Our target is a PAS domain-containing protein from Aequorivita, or possibly one domain of it.

The target sequence: MEQENDFIKREIQKLTMILMKLFDKTSSADVNSFEAVVFETNEKLEEFFGFTLNEIATTENSKLMEKAESFHEVHLEKLIEVVYQIIQKSEEVKMDFDFETKELSKKLLLMIDFANDKSKSFSVERMNMKSQLIKNSNK

The starting nanobody: QLQLVESGGGLVQAGGSLRLSCTASGSTYLMGWFRQGPGKEREFVAYIYVGGRNPYYADSVKGRFTISRDNAKNTLYLQMNSLKSEDTAVYYCAAIPPRDPNFELVWGKGTRVTVSS

Folding the sequences together gives this model.
């Protein structure tokens, strides 16, 4: 018989695996598959975080950070990774969607700073993503 | 030290309705309802990711119960309709804080619901 905590942990682990899978799909996407990956990403972001990529890009900063207060640290980390990979792939394959990449990048920088403030540990991956986003905004 | 305070339990006739509330003292990542009937183990009822849009329900309550949140009040609701004697239980609010590395549930003290038998 399964404990109540074990049930909830398994349900939450499904979200972790979904986000990891979205990252992998984005990383391996090409011009033929990327649109479907963006569609799936928006579906999952809306289901679990209550926003799409365009909504991240267009939501007022204070409202976006208020929403981020409700995200678990592990899933916030994975969310940041997925959105980052979407931005990089969008520029790599030169495809446009309903979100502006420059605006999404600005919001992602805010989310990275939020994660850094809340984390008790240093993340090389977050700092690399931040550095790359800053470089791209200066082009 | 997240704390959860349930309210809204009581005695109701079969077929009736009741709304439970749970107010959290701080930020939550996931909130939900569990229940424990007489002589039974505690069982899942419903949960929602606080930021998300899709609630999740146990099969036994789908179509009769609705979970929702008022984010401004940091309050979780359970609207229970078409109540059956089998729904008689202590209903527990549960939540996961955003910063708990192990996804451990914090529990309320519970509110009793009795559906007339």
């Amino acid at each position: 018989m399964e404990q109540e905590n074990d049930f909830i942990k398994r349900e939450i682990q499904k979200l972790t695996m979904i986000l990891m899978k979205l990252f992998d799909k984005t990383s391996s996407a090409d011009v033929n598959s990327f649109e479907a990956v963006v569609f799936e990403t928006n579906e999952k972001l809306e289901e679990f975080f209550g926003f799409t990529l365009n909504e991240i890009a267009t939501t007022e900063n204070s409202k976006l950070m208020e929403k981020a207060e409700s995200f678990h640290e592990v899933h916030l980390e994975k969310l940041i990774e997925v959105v980052y990979q979407i931005i990089q792939k969008s520029e790599e394959v030169k495809m446009d969607f309903d979100f502006e990449t420059k605006e999404l990048s600005k919001k992602l920088l805010l989310m990275i700073d939020f994660a850094n403030d809340k984390s008790k540990s240093f993340s090389v991956e977050r700092m690399n993503m931040k550095s790359q986003l800053i470089k791209n905004s200066n082009k | 030290q997240l704390q959860l305070v349930e309210s809204g339990g009581g005695l109701v006739q079969a077929g009736g309705s009741l709304r439970l509330s749970c107010t959290a003292s701080g930020s939550t990542y996931l909130m939900g309802w569990f229940r424990q009937g007489p002589g039974k183990e505690r069982e899942f009822v419903a949960y929602i990711y606080v930021g998300g849009r899709n609630p999740y329900y146990a099969d036994s309550v789908k179509g009769r119960f609705t979970i929702s949140r008022d984010n401004a009040k940091n309050t979780l609701y359970l609207q229970m309709n078409s109540l059956k004697s089998e729904d008689t239980a202590v209903y527990y609010c549960a939540a996961i804080p955003p910063r708990d590395p192990n996804f451990e549930l914090v529990w309320g003290k519970g509110t009793r619901v009795t559906v007339s038998s």

Every structure and binding outcome here is a computed prediction, with no experiment behind it.

We begin with a mutant carrying G51->T in the binder's CDR2 loop and L105->T in CDR3, numbering sequentially along each chain. In terms of predicted binding, the pair makes the binder inferior to the starting design. Originally, the backbone of binder G51 hydrogen-bonds to target G50 and K67, while binder L105 rests against target E4, N5 and I8. The mutant cannot be placed reliably, so we have no new contacts to inspect. Branched threonine may strain the loop at 51 or offer too little hydrophobic surface at 105. The starting sequence remains our working design.

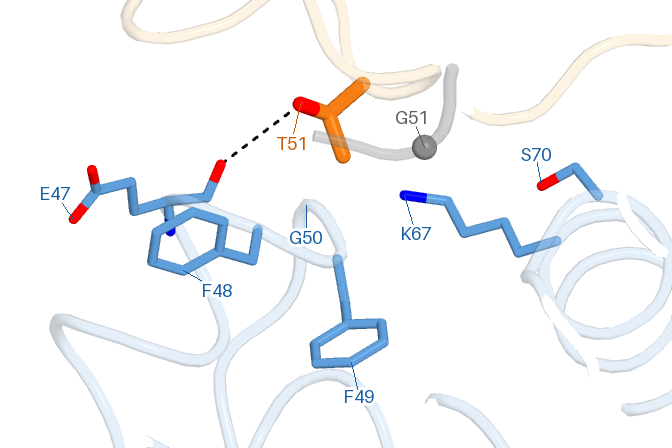
Binder G51->T, with the old residue in gray, the new side chain in orange, and target E47, F48, F49, G50, K67 and S70 in blue. These views use one predicted model apiece and draw its polar contacts as dashes; the text follows the consensus of the predictions, so the two can differ.

Now take S27->D in CDR1 and G52->H in CDR2. Placed in the working design, they shift predicted binding unfavorably. Binder S27 only grazes target E69, and binder G52 lies lightly along target E46 through G50. Again, no dependable complex emerges. Aspartate could be repelled by the nearby glutamate, or histidine could be too bulky for a glycine's place. We keep neither.

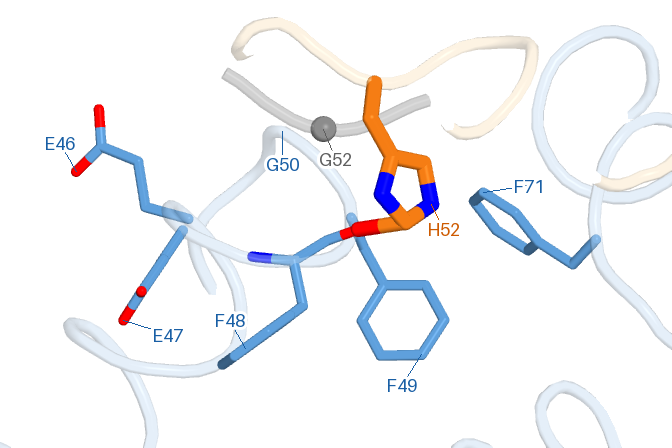
Binder G52->H beside target E46 through G50 and F71.

The next mutant combines T28->A in CDR1 with Y49->I in CDR2, and is expected to bind about as tightly as the working design. Binder residue 28 just brushes target S70 either way. Binder Y49 leans on target L15 and F48, which isoleucine scarcely reaches. Elsewhere, binder P98 gains contact with target S70, while binder Y29 loses target F71 and binder G51 loses its hydrogen bond to target K67. Those losses might suggest a penalty, but none shows, and the working design stays as it is.

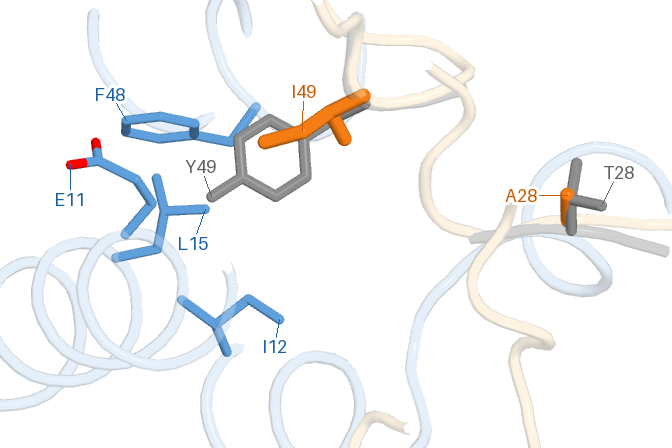
Binder Y49->I and T28->A, with target E11, I12, L15 and F48.

What about G51->Y alone? For modelled binding, it makes the binder far superior to the working design. The backbone hydrogen bond to target G50 survives, and in place of the bond to target K67, the tyrosine settles against target K67, S70 and F71. Binder P98 also picks up target S70. The ring presumably covers surface that glycine leaves bare, enough to outweigh what is lost: binder Y29 against target I12, binder V50 against target S70, and the salt bridge from binder R53 to target E55. We carry Y51 forward.

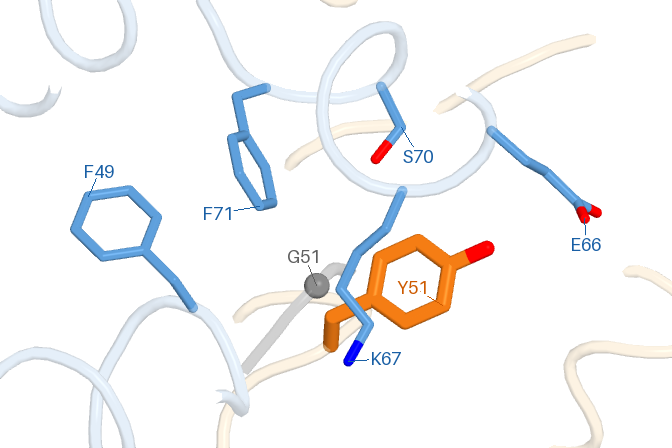
Binder G51->Y among target F49, E66, K67, S70 and F71.

Over in CDR1, putting L30->F into the working design moves computed binding in the unfavorable direction. Leucine touches target I12; phenylalanine reaches both I8 and I12 on that helix, but binder Y47 loses its own contact with target I8. The ring may simply trade one contact for another, which does not really explain the decline. Leucine stays.

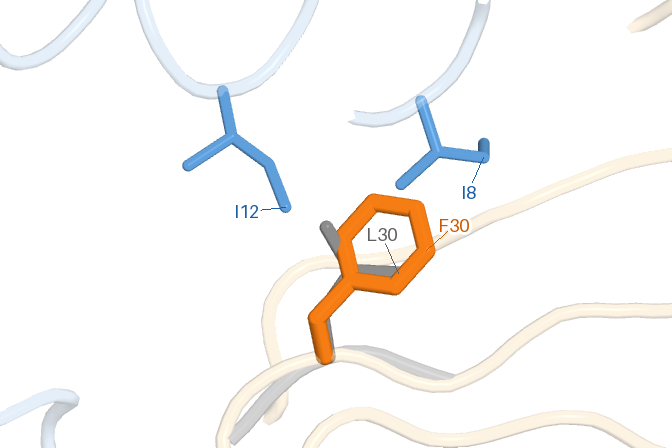
Binder L30->F next to target I8 and I12.

With Y51->F, the prediction is that the binder holds the target less tightly. Phenylalanine keeps the backbone bond to target G50 and the same packing against target K67, S70 and F71, so the contacts give no reason for the drop. Only the hydroxyl is missing, and perhaps a ring with a polar group better suits a patch containing lysine and serine. We retain tyrosine.

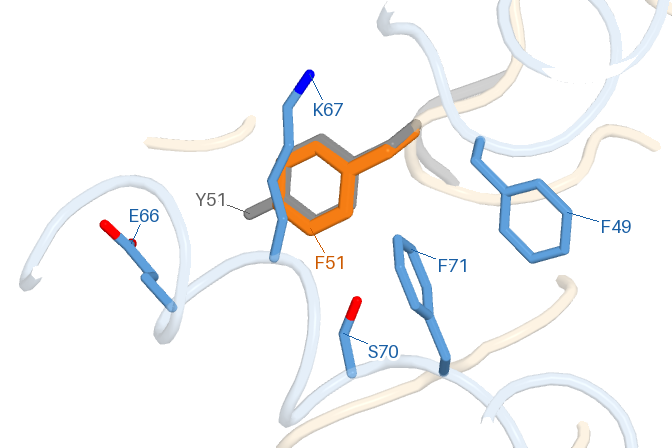
Binder Y51->F among target F49, E66, K67, S70 and F71.

Consider Y49->F with P55->A, both in the CDR2 region. As far as predicted binding goes, this mutant falls below the working design. Binder F49 keeps the tyrosine's contacts with target L15 and F48 and adds target I12. Around it, binder Y29 also gains target I12, binder L30 switches from target I12 to I8, and binder R99 loses target E73. Binder residue 55 makes no lasting contact in either form. The cost could lie in this reshuffling or in losing proline's stiffness, and we adopt neither substitution.

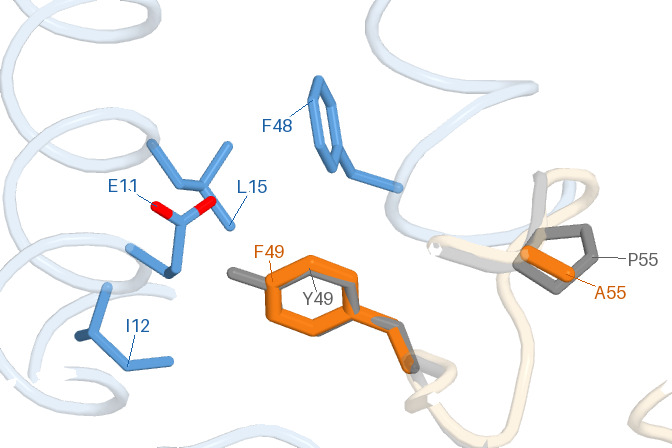
Binder Y49->F and P55->A, with target E11, I12, L15 and F48.

Next come the CDR1 neighbors Y29->F and L30->K. Introduced into the working design, they shift modelled binding sharply for the worse. Binder Y29 normally nestles against target F71, H72 and H75 and hydrogen-bonds to that last histidine, while binder L30 covers target I12. The mutant has no trustworthy bound arrangement. Removing the hydroxyl and bringing a charge up to a hydrophobic side chain are both plausible causes, and we cannot separate them. Both are set aside.

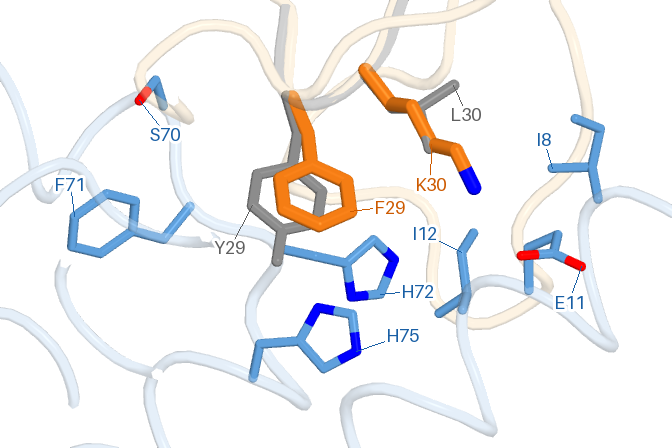
Binder Y29->F and L30->K, with target I8, E11, I12, S70, F71, H72 and H75.

Now pair L30->W with N102->D in CDR3. This is expected to leave the binder gripping the target more tightly. Tryptophan spans target I8 and I12, where leucine meets only I12. Meanwhile, binder Y47 and I96 give up target I8, and binder L105 gives up target E4. Binder residue 102 only skims target K9 before and after, though aspartate could attract that lysine at a distance. Remember that phenylalanine at 30 reaches the same isoleucines and fares worse, so reaching them is not sufficient. The gain may come from the broader indole, the new charge or both. Both substitutions join the working design.

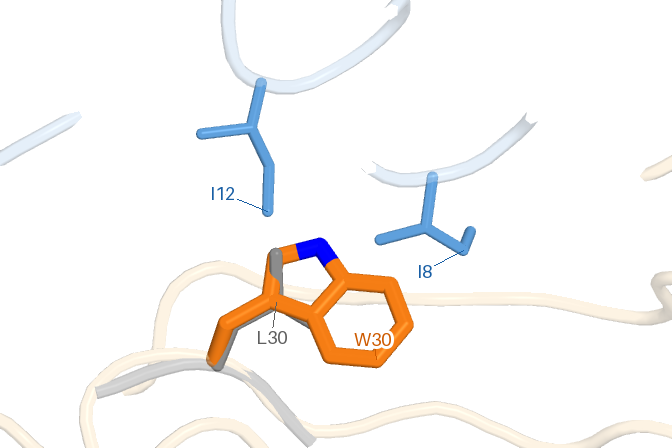
Binder L30->W next to target I8 and I12.

Here is T28->A again, this time by itself. In terms of computed binding, it makes the binder far inferior to the working design. Threonine and alanine each make only glancing contact with target S70, so the contacts do not account for this. Earlier, alongside Y49->I, the same substitution shows no net cost. Perhaps threonine supports a CDR1 shape that matters more in the present sequence. We keep T28.

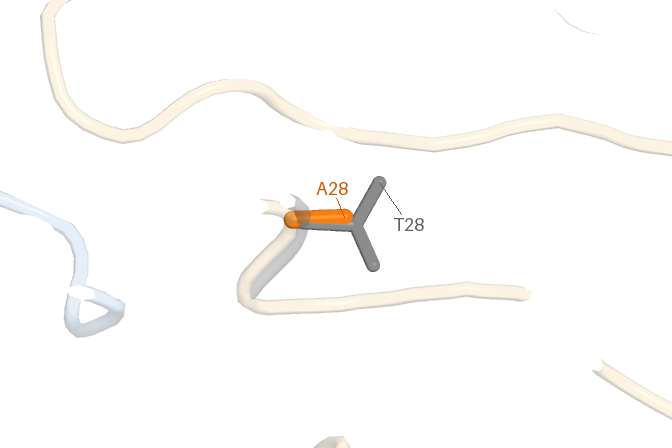
Binder T28->A, with no target residue near enough to be drawn.

When S27->R and Y47->L go into the working design, predicted binding takes a strongly unfavorable turn. Where binder S27 hardly meets target S70, arginine hydrogen-bonds to it and forms a salt bridge with target E69. At the edge of CDR2, however, binder Y47 lies against target E11, and leucine finds no stable partner. Binder I96 gains target I8 and binder R99 gains target K118, while binder R53 stops packing against target G50. Losing the tyrosine is a reasonable suspect, although the arginine could also disturb its own loop. We take neither forward.

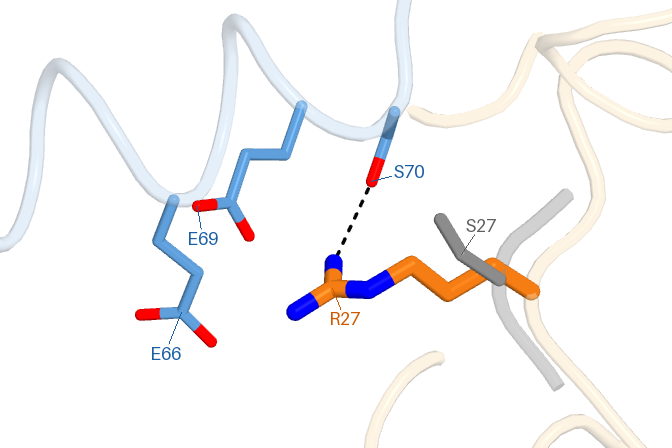
Binder S27->R near target E66, E69 and S70.

Take R53->S in CDR2 together with P97->G in CDR3. By prediction, they leave the binder bound more tightly. Binder R53 has salt bridges to target E46 and E55, packing against target E46 and G50, and a hydrogen bond to the G50 backbone. Serine loses all of these, retaining just the backbone bond to target E47, and binder Y51 also loses its backbone bond to target G50. Binder residue 97 stays at the fringe of target H72. The contacts, then, do not explain the gain; conceivably the smaller residues let one or both loops sit with less strain. The working design takes on both.

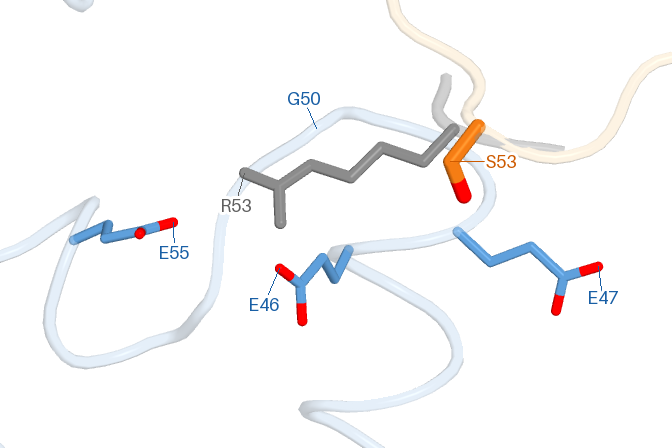
Binder R53->S near target E46, E47, G50 and E55.

Another mutant joins Y49->M with E104->H in CDR3. Its modelled binding is much poorer than the working design's. Methionine leaves the tyrosine's hydrophobic partners, target L15 and F48, for target E11. Binder E104 has no persistent contact at this stage, and histidine merely grazes target N5. Binder Y29 loses target F71 and its hydrogen bond to target H75, and takes over target I12 from binder W30. New contacts from binder Y47 to target F7 and binder Y51 to target F71 apparently cannot compensate. Flexible methionine may unsettle the surrounding aromatic residues, though histidine could share the blame. Neither stays.

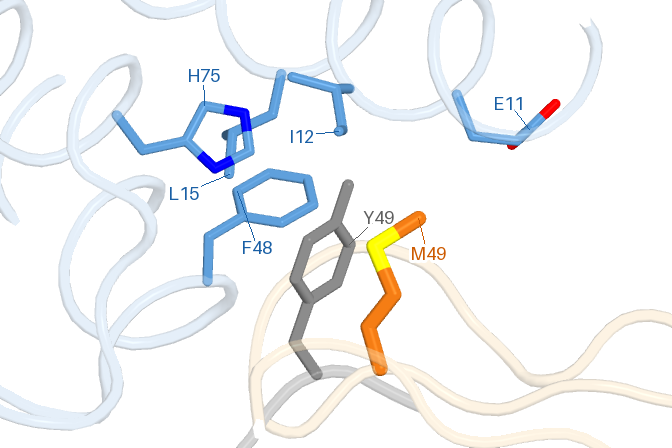
Binder Y49->M among target E11, I12, L15, F48 and H75.

Placing Y51->W and Y56->K in the working design leaves expected binding about where it is. Binder Y51 now rests on target K67; tryptophan keeps that, adds target F71 and hydrogen-bonds to target S70. But binder V50 loses those same partners, S70 and F71, so this looks like an exchange. Just past CDR2, binder Y56 has only a faint contact with target E11, and lysine has no steady one. Binder Y29 gains target F49 and binder W107 gains target M1, without net benefit. The working design is unchanged.

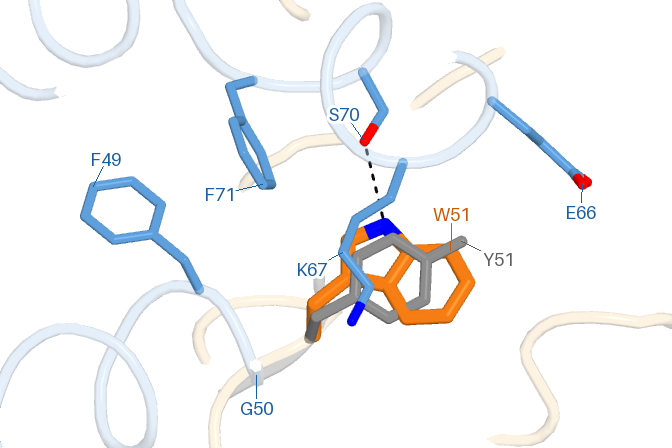
Binder Y51->W among target F49, G50, E66, K67, S70 and F71.

In CDR3, F103->D is predicted to leave the binder holding on far less tightly. Phenylalanine sits among target I12, H72, V74 and H75. Aspartate still touches target I12 and H72, hydrogen-bonds to H72 and reaches target K9, but abandons target V74 and H75. Binder W30, F34 and V50 also lose target I12, I8 and S70, respectively. Binder Y47 gains target F7, and CDR2 gains backbone bonds to target E46 and G50, yet these seem a poor return for putting a charge in a largely nonpolar site. We keep phenylalanine.

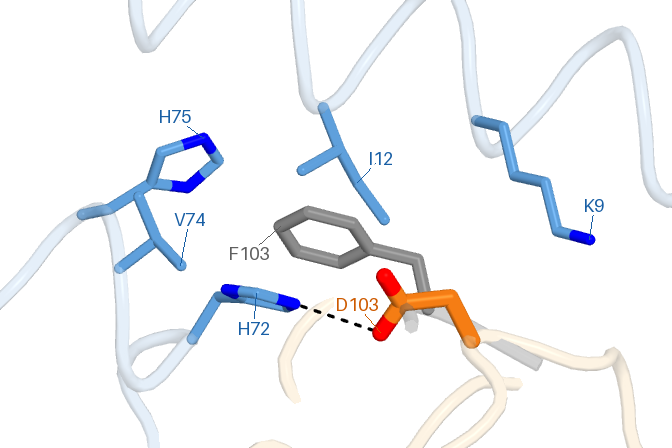
Binder F103->D among target K9, I12, H72, V74 and H75.

The best design overall therefore carries L30->W, G51->Y, R53->S, P97->G and N102->D. Its predicted binding is far better than the starting nanobody's, and its interface is modelled with confidence.

Its sequence: QLQLVESGGGLVQAGGSLRLSCTASGSTYWMGWFRQGPGKEREFVAYIYVYGSNPYYADSVKGRFTISRDNAKNTLYLQMNSLKSEDTAVYYCAAIGPRDPDFELVWGKGTRVTVSS

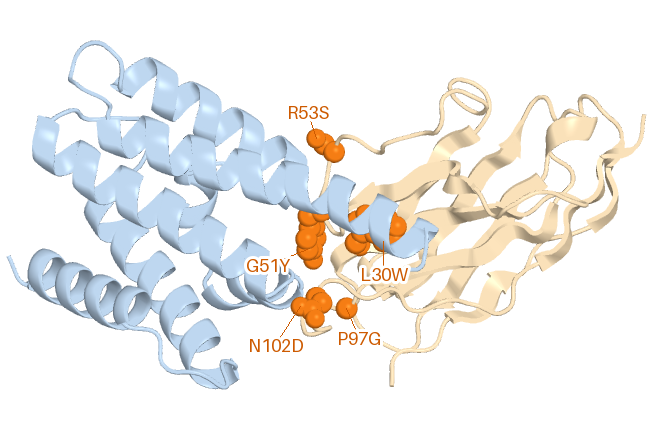
The whole final complex, with the target in pale blue, the binder in pale orange and the side chains that differ from the start as orange spheres.

So what does this target want? The predictions favor aromatic side chains spread over its hydrophobic patches. The clearest cases are binder position 51, where a ring with a polar group, tyrosine or apparently tryptophan, suits the surface around target K67, and binder position 103, where phenylalanine lies between target I12, H72, V74 and H75.

The evidence from paired substitutions is less direct. It favors keeping binder Y29 against target H75, binder Y47 against target E11, and binder Y49 against target L15 and F48, although isoleucine at 49 is tolerated in one mutant. It also favors binder W30 over target I8 and I12 when accompanied by binder D102, and the small binder residues S53 and G97 together.

The predictions argue against a charge in place of binder F103, and more tentatively against lysine at 30, bulk at 52 or replacing binder L105. They favor keeping binder T28, however little it touches. And they give no reason to chase salt bridges along this target's acidic surface: the mutant that gains one at binder position 27 fares far worse, while the mutant that sheds them at 53 improves.